Interviewer: What surface does this nanobody cover on its target, a CsbD-like domain-containing protein from Rhodoferax sp. TH121?

The target is MKDAARYWALVESNWKQLAGQAKAQWGKFTDEELTAIAGRREQFMGKLQEHYALSTLEVERQMAQWARKASEPWFKKPPEKDTPS

The starting nanobody is QVQLQESGGGLVQAGGSLRLSCAASGSISSFNWVGWYRQAPGKQRELVAHSNRGLRPVYADSVKGRFTISRDNAKNTVYLQMNSLKPEDTAVYYCNADRMDDNLNPYDYWGQGTQVTVSS

Folding the sequences together gives this model.
């Protein structure tokens, strides 16, 4: 439980890099919703429940698992290679 | 407790196809996350594809349309079908399976990797 909350704090701090991946996973979100959520756990959870009609336990499990994976350095898209020329 | 073993890697010409398999020593139906990662020499490991139970699969932009992740719970196996392979796909490919229990404790398992080499 404490580790799950720590991982979501990292998601919030990196929301600009992660919102697109969240949209890819949970396709019912709009870009406008994701921008308004701004990575805040409670707001994301509320929209998940609204869009997917999930129980609180299932929403918490999905969020915690995704946040743990999304906090790993290799989860984020690597920087695109710059062409020197 | 759960052991993952990748197979199906090898040398293939550009434009070819390979199917990677990841056999689990236990039931994979309880894993929320199954995924494939890859690491080329001198590069950071990257997520290639993942499947969360009940949600649609997600792919890296570089493989979208070419790779397909799937799982067969009866065989306790995760697959990565790789079509239209490019030399840039050359890497060691790792299977990952991850779940959370009802108390939100994570259980995370990795295979040892299988080499994929795509020649031009």
């Amino acid at each position: 439980m404490k580790d799950a909350a720590r991982y979501w704090a990292l998601v919030e701090s990196n929301w600009k890099q992660l919102a697109g991946q969240a949209k890819a996973q949970w396709g019912k979100f709009t870009d406008e919703e994701l921008t308004a959520i701004a990575g805040r756990r409670e707001q994301f959870m509320g929209k998940l429940q609204e869009h997917y009609a999930l129980s609180t336990l299932e929403v918490e499990r999905q969020m915690a698992q995704w946040a743990r994976k999304a906090s790993e350095p290799w989860f984020k898209k690597p920087p695109e290679k710059d062409t020197p020329s | 407790q759960v052991q993952l073993q990748e197979s199906g890697g090898g040398l293939v010409q550009a434009g070819g196809s390979l199917r990677l398999s990841c056999a689990a020593s236990g039931s994979i139906s309880s894993f929320n996350w199954v995924g494939w990662y890859r690491q080329a020499p001198g590069k950071q490991r990257e997520l290639v594809a993942h499947s969360n139970r009940g949600l649609r699969p997600v792919y890296a932009d570089s493989v979208k349309g070419r790779f397909t992740i799937s799982r067969d719970n009866a065989k306790n196996t995760v697959y990565l079908q790789m079509n239209s392979l490019k030399p840039e796909d050359t890497a060691v490919y790792y299977c990952n399976a991850d779940r959370m229990d009802d108390n939100l404790n994570p259980y995370d398992y990795w295979g040892q990797g299988t080499q994929v080499t795509v020649s031009s």

Designer: A largely helical one, including the target's A24 to W26 and a stretch bearing R61, Q65, R68 and K69. Every structure and binding outcome here is computed, and none is measured. Numbering is sequential along each chain.

Interviewer: The first mutant has N to W at position 52, R to P at 56 and D to Y at 102. Briefly, what happens to binding?

Designer: Essentially no predicted effect, so the parent sequence stays. In CDR2, W52 reaches beyond the target's Q25 to Q65 and W66, while Y102 in CDR3 settles against its L57, E58 and R61. But P56 loses arginine's hydrogen bond to the target's A24, and contacts with its W74 and F75 disappear. Gains and losses may cancel.

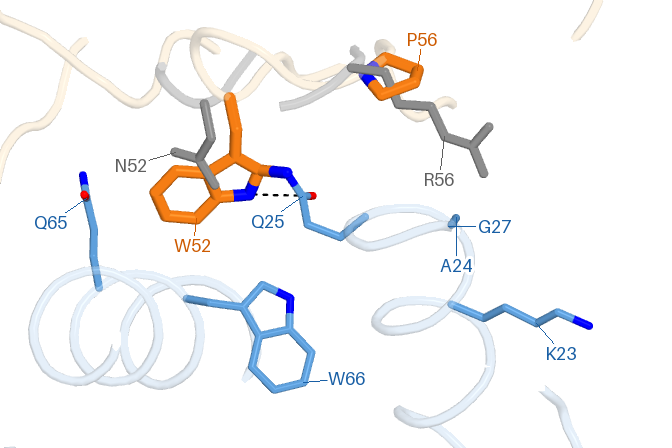
N to W at 52 and R to P at 56 near target A24, Q25, Q65 and W66, with old side chains gray, new ones orange and target residues blue. Throughout, dashed lines are the polar contacts of just the one model drawn; only those that persist from model to model count as bonds in the text.

Interviewer: Take D to W at 102, L to Y at 104 and D to S at 108. Does this mutant hold on more tightly?

Designer: Seemingly not; its predicted grip loosens, and no reliable placement emerges. These CDR3 mutations put bulky rings near the target's R61 and remove D108's salt bridge to its K69. Either could matter.

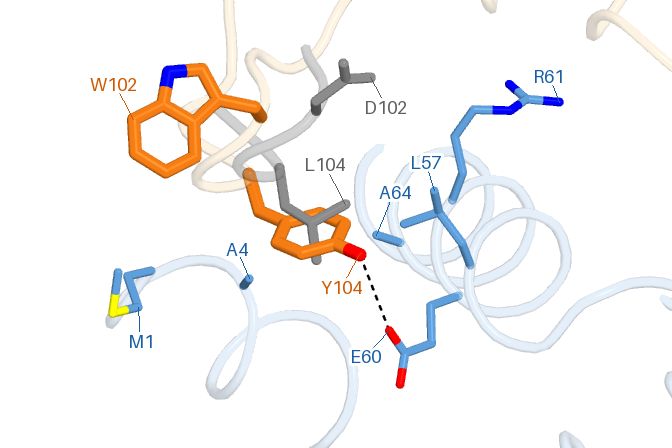
L to Y at 104 and D to W at 102 near target L57, R61 and A64.

Interviewer: Summarise the consequence of W to R at 33.

Designer: Reduced predicted binding, with no dependable complex. This CDR1 tryptophan lies against the target's K69 and F75. Arginine gives up the broad ring and brings positive charge near a lysine, probably a poor exchange.

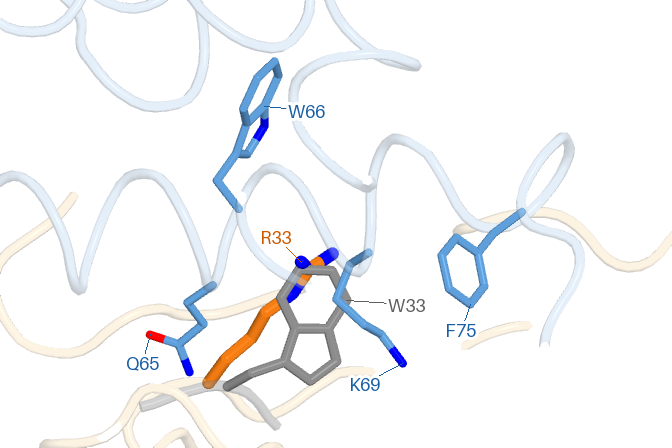
W to R at 33 near target K69 and F75.

Interviewer: Briefly, N to K at 32, V to Y at 58 and D to W at 108?

Designer: They impair predicted binding and leave the docking uncertain. Originally N32 touches the target's Q65, V58 its A24 and Q25, and D108 pairs with its K69. Adding positive charge and removing an acid plausibly suits this basic helix badly, though tyrosine's bulk might also contribute.

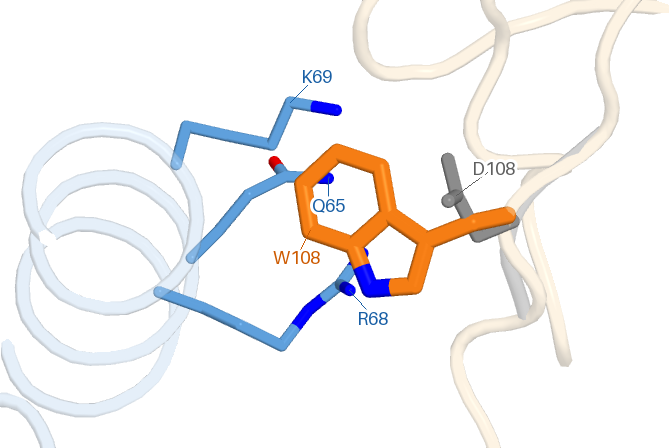
D to W at 108, overlaid on the parent's pose near target Q65, R68 and K69.

Interviewer: Is the hold tighter with D to S at 98, D to Y at 102 and L to A at 104?

Designer: Apparently not; the modelled hold weakens, without a trustworthy arrangement. In CDR3, D98 hydrogen-bonds to the target's Q65 and forms salt bridges with R68 and K69. Serine lacks that charge, and alanine offers the target's R61 less surface than leucine. Their effects can't be separated from tyrosine's.

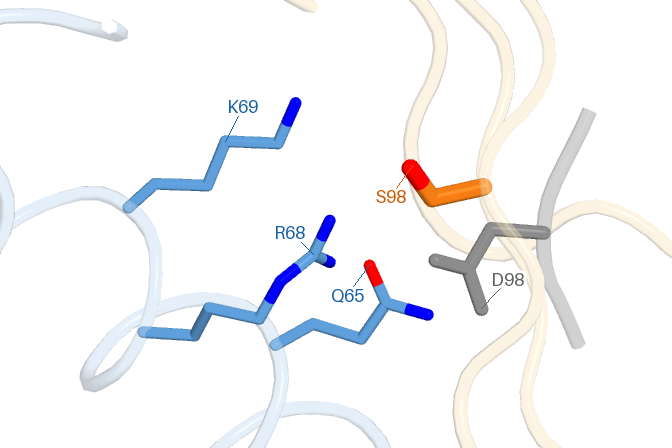
D to S at 98 near target Q65, R68 and K69.

Interviewer: Sum up L to K at 55, R to E at 56 and L to R at 104.

Designer: Binding is predicted to fall, and placement is unclear. Charged residues replace leucines that rest on the target's Q25, W26 and R61, possibly sacrificing nonpolar contact. The arginine bonded to its A24 backbone goes too.

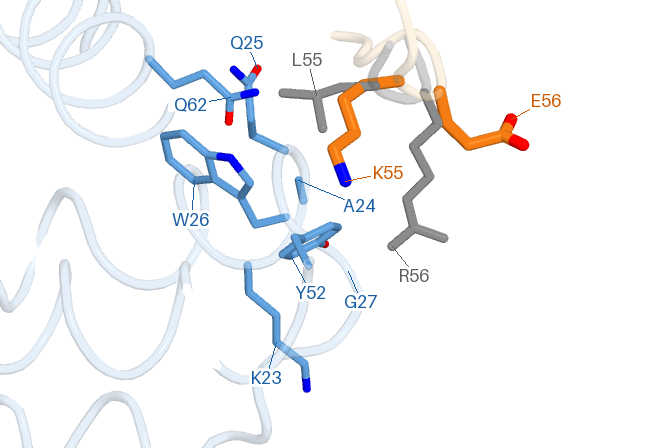
L to K at 55 and R to E at 56, overlaid on the parent's pose near target A24, Q25 and W26.

Interviewer: In brief, D to Y at 98 alone?

Designer: It impairs computed binding, with no convincing fit. Like serine, tyrosine cannot form salt bridges with the target's R68 and K69. This isolated mutation suggests that the aspartate is an anchor.

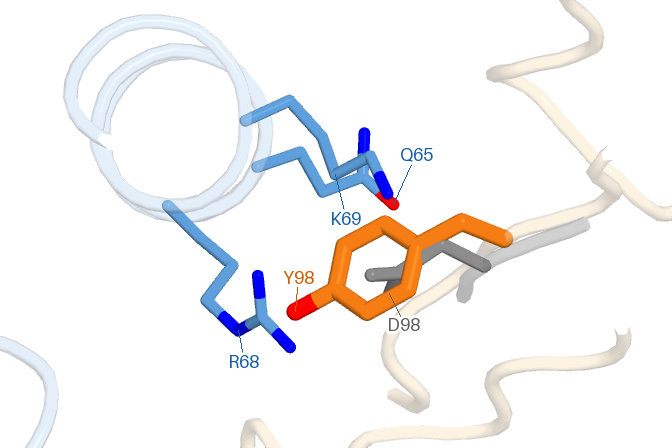
D to Y at 98 near target Q65, R68 and K69.

Interviewer: Do N to D at 32, V to I at 58 and D to Y at 102 tighten the grip?

Designer: Yes, by prediction, and this becomes the parent sequence. D32 gains a salt bridge to the target's R61, and I58 keeps valine's contacts with A24 and Q25. Where aspartate only grazed the surface, Y102 lies along the target's L57, E58 and R61, hydrogen-bonding to E58. Charge pairing and fuller coverage may outweigh lost contacts from the binder's R45 and R56, but no mutation earns sole credit.

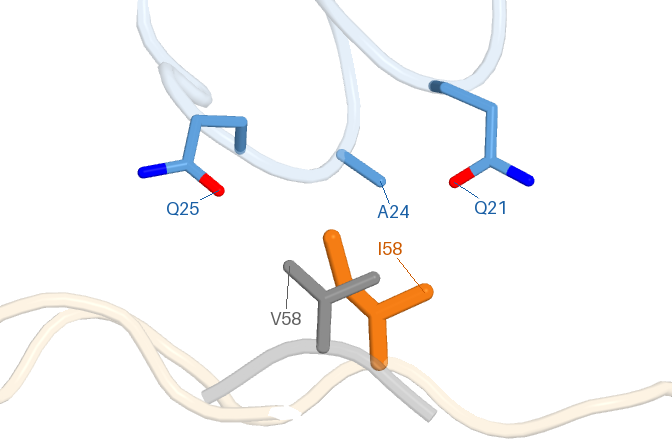
V to I at 58 near target Q21, A24 and Q25.

Interviewer: What is the consequence of M to E at 100, L to Y at 104 and D to Y at 108?

Designer: Sharply reduced predicted binding, with no settled orientation. M100 covers the target's A64 and Q65, and L104 its M1, R61 and A64. A charge and a larger ring may fit poorly there, and the salt bridge from 108 to the target's K69 is again sacrificed.

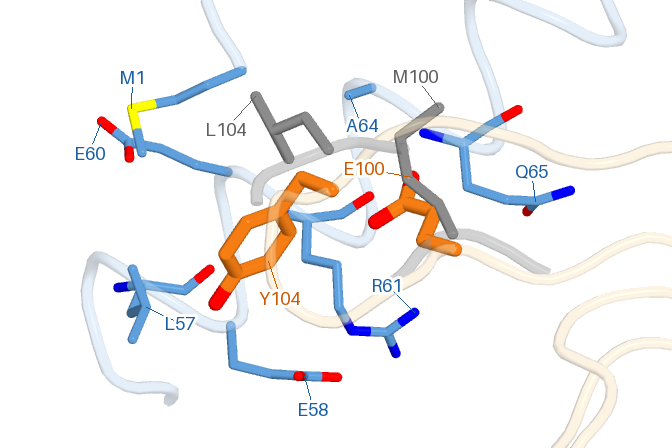
L to Y at 104 and M to E at 100, overlaid on the parent's pose near target M1, R61, A64 and Q65.

Interviewer: Briefly, N to W at 52 by itself?

Designer: It improves predicted binding and is carried forward. Asparagine meets the target's Q25 and hydrogen-bonds to Q65. Tryptophan keeps both interactions and spreads across W26, Q62 and W66, apparently filling space between the two helical stretches. The binder's D32 also gains a hydrogen bond to the target's Q65.

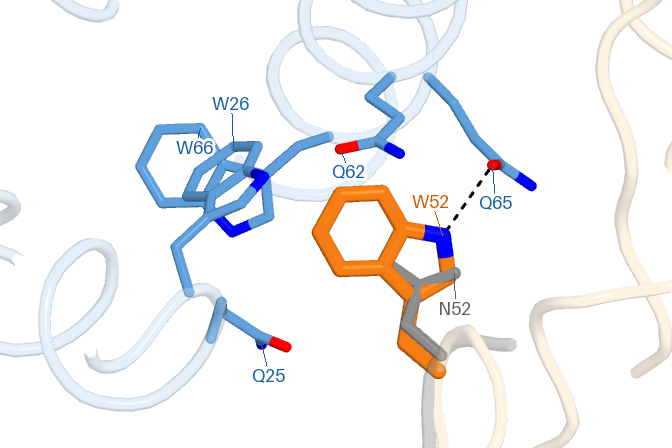
N to W at 52 near target Q25, W26, Q62, Q65 and W66.

Interviewer: Does R to P at 56 alone hold more tightly?

Designer: Seemingly not; the predicted grip loosens greatly. Neither residue touches the target consistently, so local contacts don't explain it. The binder shifts, losing D32's bond to the target's Q65 and aromatic contacts with its W74 and F75. Proline's rigidity may reshape CDR2.

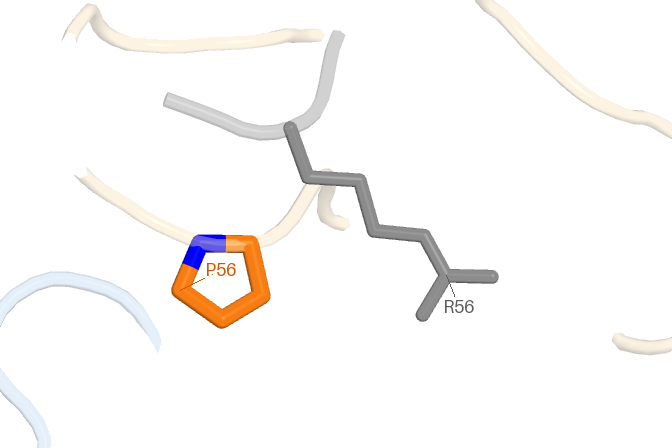
R to P at 56, with no target residue close enough to draw.

Interviewer: Summarise I to N at 58, D to E at 98 and Y to D at 102.

Designer: Much lower predicted binding. E98 bridges to the target's R68 and K69, so charge pairing survives. However, N58 only brushes the target's A24 and Q25, and D102 gives up tyrosine's coverage and its bond to E58. Those losses seem likelier causes, although glutamate isn't cleared.

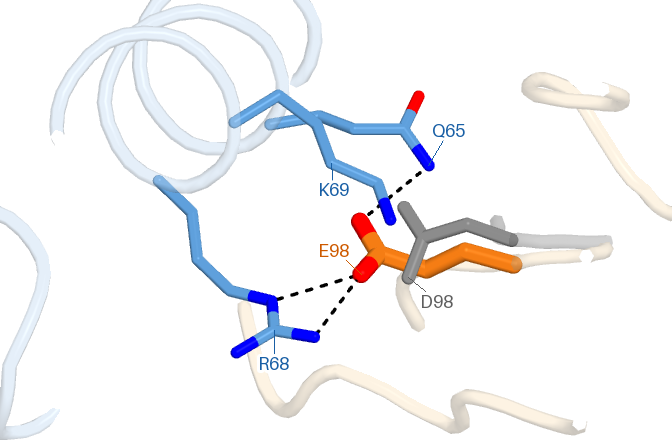
D to E at 98 near target Q65, R68 and K69.

Interviewer: In short, R to T at 53, L to R at 55 and Y to D at 102?

Designer: They impair modelled binding. T53 loses arginine's contacts with the target's Q25 and Q62, while R55 gains contacts with Q25, W26 and Q62. D102 retains only the target's L57 and puts an acid near its E58. The gains at 55 apparently don't compensate.

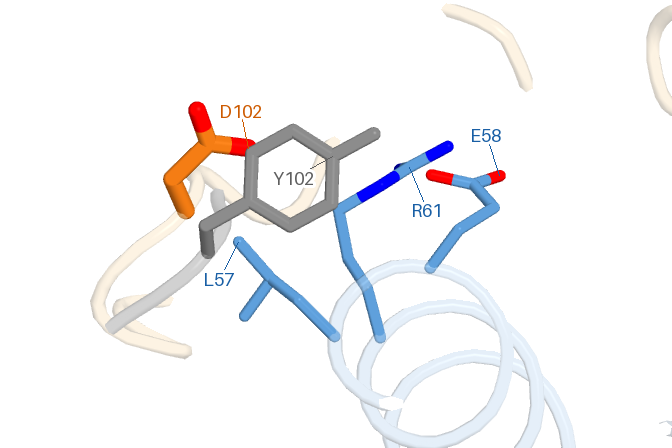
Y to D at 102 near target L57, E58 and R61.

Interviewer: Is the grip firmer with Y to D at 102, L to F at 104 and P to V at 106?

Designer: It seems not; the predicted grip is far weaker, and the complex is poorly defined. Tyrosine's contacts are sacrificed again, alongside changes to the leucine by the target's M1 and the proline against its R68. Any of them could unsettle CDR3.

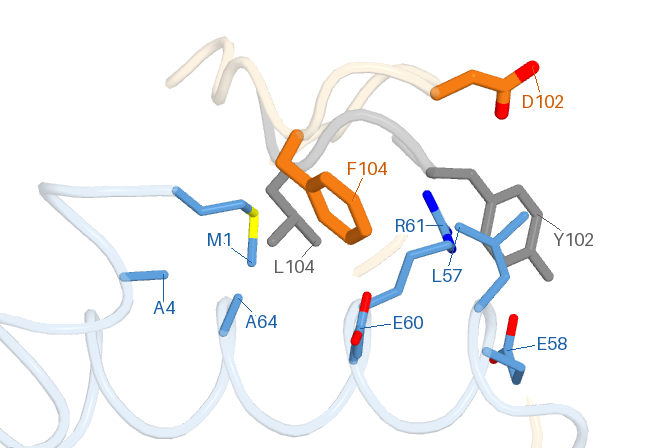
L to F at 104 and Y to D at 102 near target M1, L57, E58 and R61.

Interviewer: Sum up R to P at 56, P to T at 57 and P to A at 106.

Designer: Enhanced predicted binding, giving a new parent sequence. The binder shifts, and P56 now makes a backbone hydrogen bond to the target's Q25. T57 has no lasting contact, and A106 still touches the target's R68. The binder's W33 and L55 gain contact with Q65 and W26 respectively, while contacts with W74 and F75 go. Since P56 alone fares badly, its companions matter; perhaps removing the neighbouring proline lets CDR2 adjust.

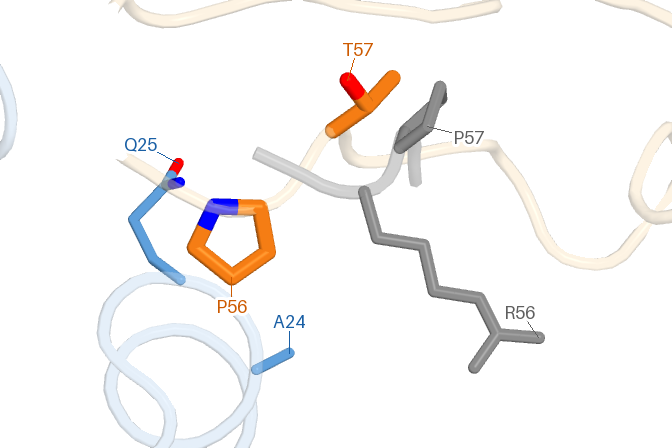
R to P at 56 and P to T at 57 near target A24 and Q25.

Interviewer: Briefly, W to Y at 33, W to F at 52 and P to S at 56?

Designer: They severely impair predicted binding. Y33 and S56 both hydrogen-bond to the target's Q25, but F52 loses tryptophan's contacts with W26, Q65 and W66. The binder moves, and its R53 approaches the like-charged target R61. The smaller ring at 52 is a plausible cause, though not isolated.

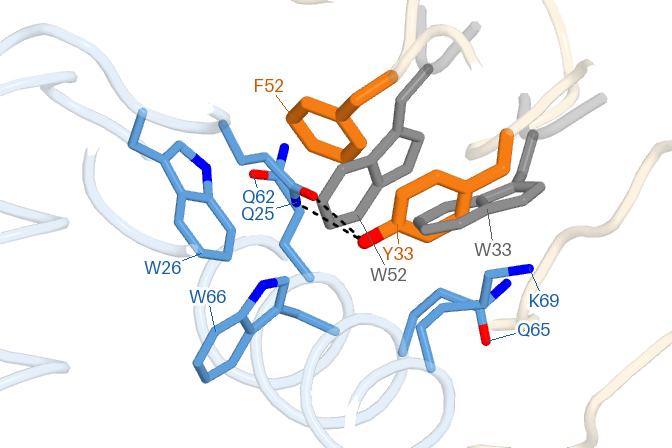
W to F at 52 and W to Y at 33 near target Q25, W26, Q65, W66 and K69.

Interviewer: Which design comes out best?

Designer: The one carrying D32, W52, P56, T57, I58, Y102 and A106, with a confidently modelled interface and far better predicted binding than the start.

Its sequence is QVQLQESGGGLVQAGGSLRLSCAASGSISSFDWVGWYRQAPGKQRELVAHSWRGLPTIYADSVKGRFTISRDNAKNTVYLQMNSLKPEDTAVYYCNADRMDYNLNAYDYWGQGTQVTVSS

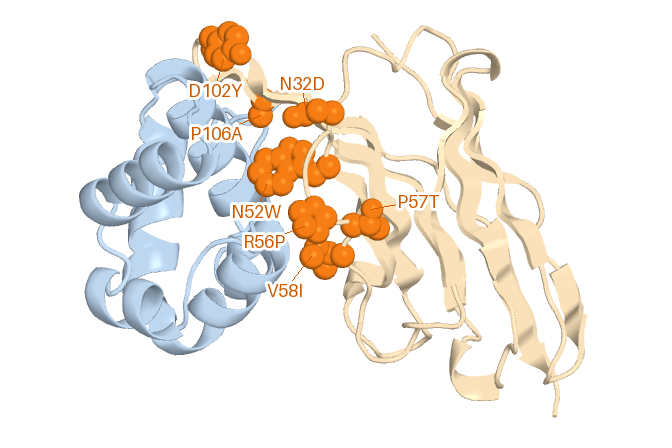
The final complex, with the target pale blue, the binder pale orange and side chains differing from the start as orange spheres.

Interviewer: What does this target want from a binder?

Designer: The predictions favor acids facing its basic helix: binder position 32 by R61, 98 by R68 and K69, and 108 by K69. They favor tryptophan at 52, spanning the target's W26 and W66, and at 33, against its Q65 and K69. Single mutations support D98, W33 and W52 most directly.

Combined mutations suggest keeping tyrosine at 102 along the target's L57, E58 and R61, and aliphatic side chains at binder positions 58, 100 and 104. The predictions argue against removing those acids, putting positive charge at 33, or placing proline at 56 while the binder's P57 and P106 both remain.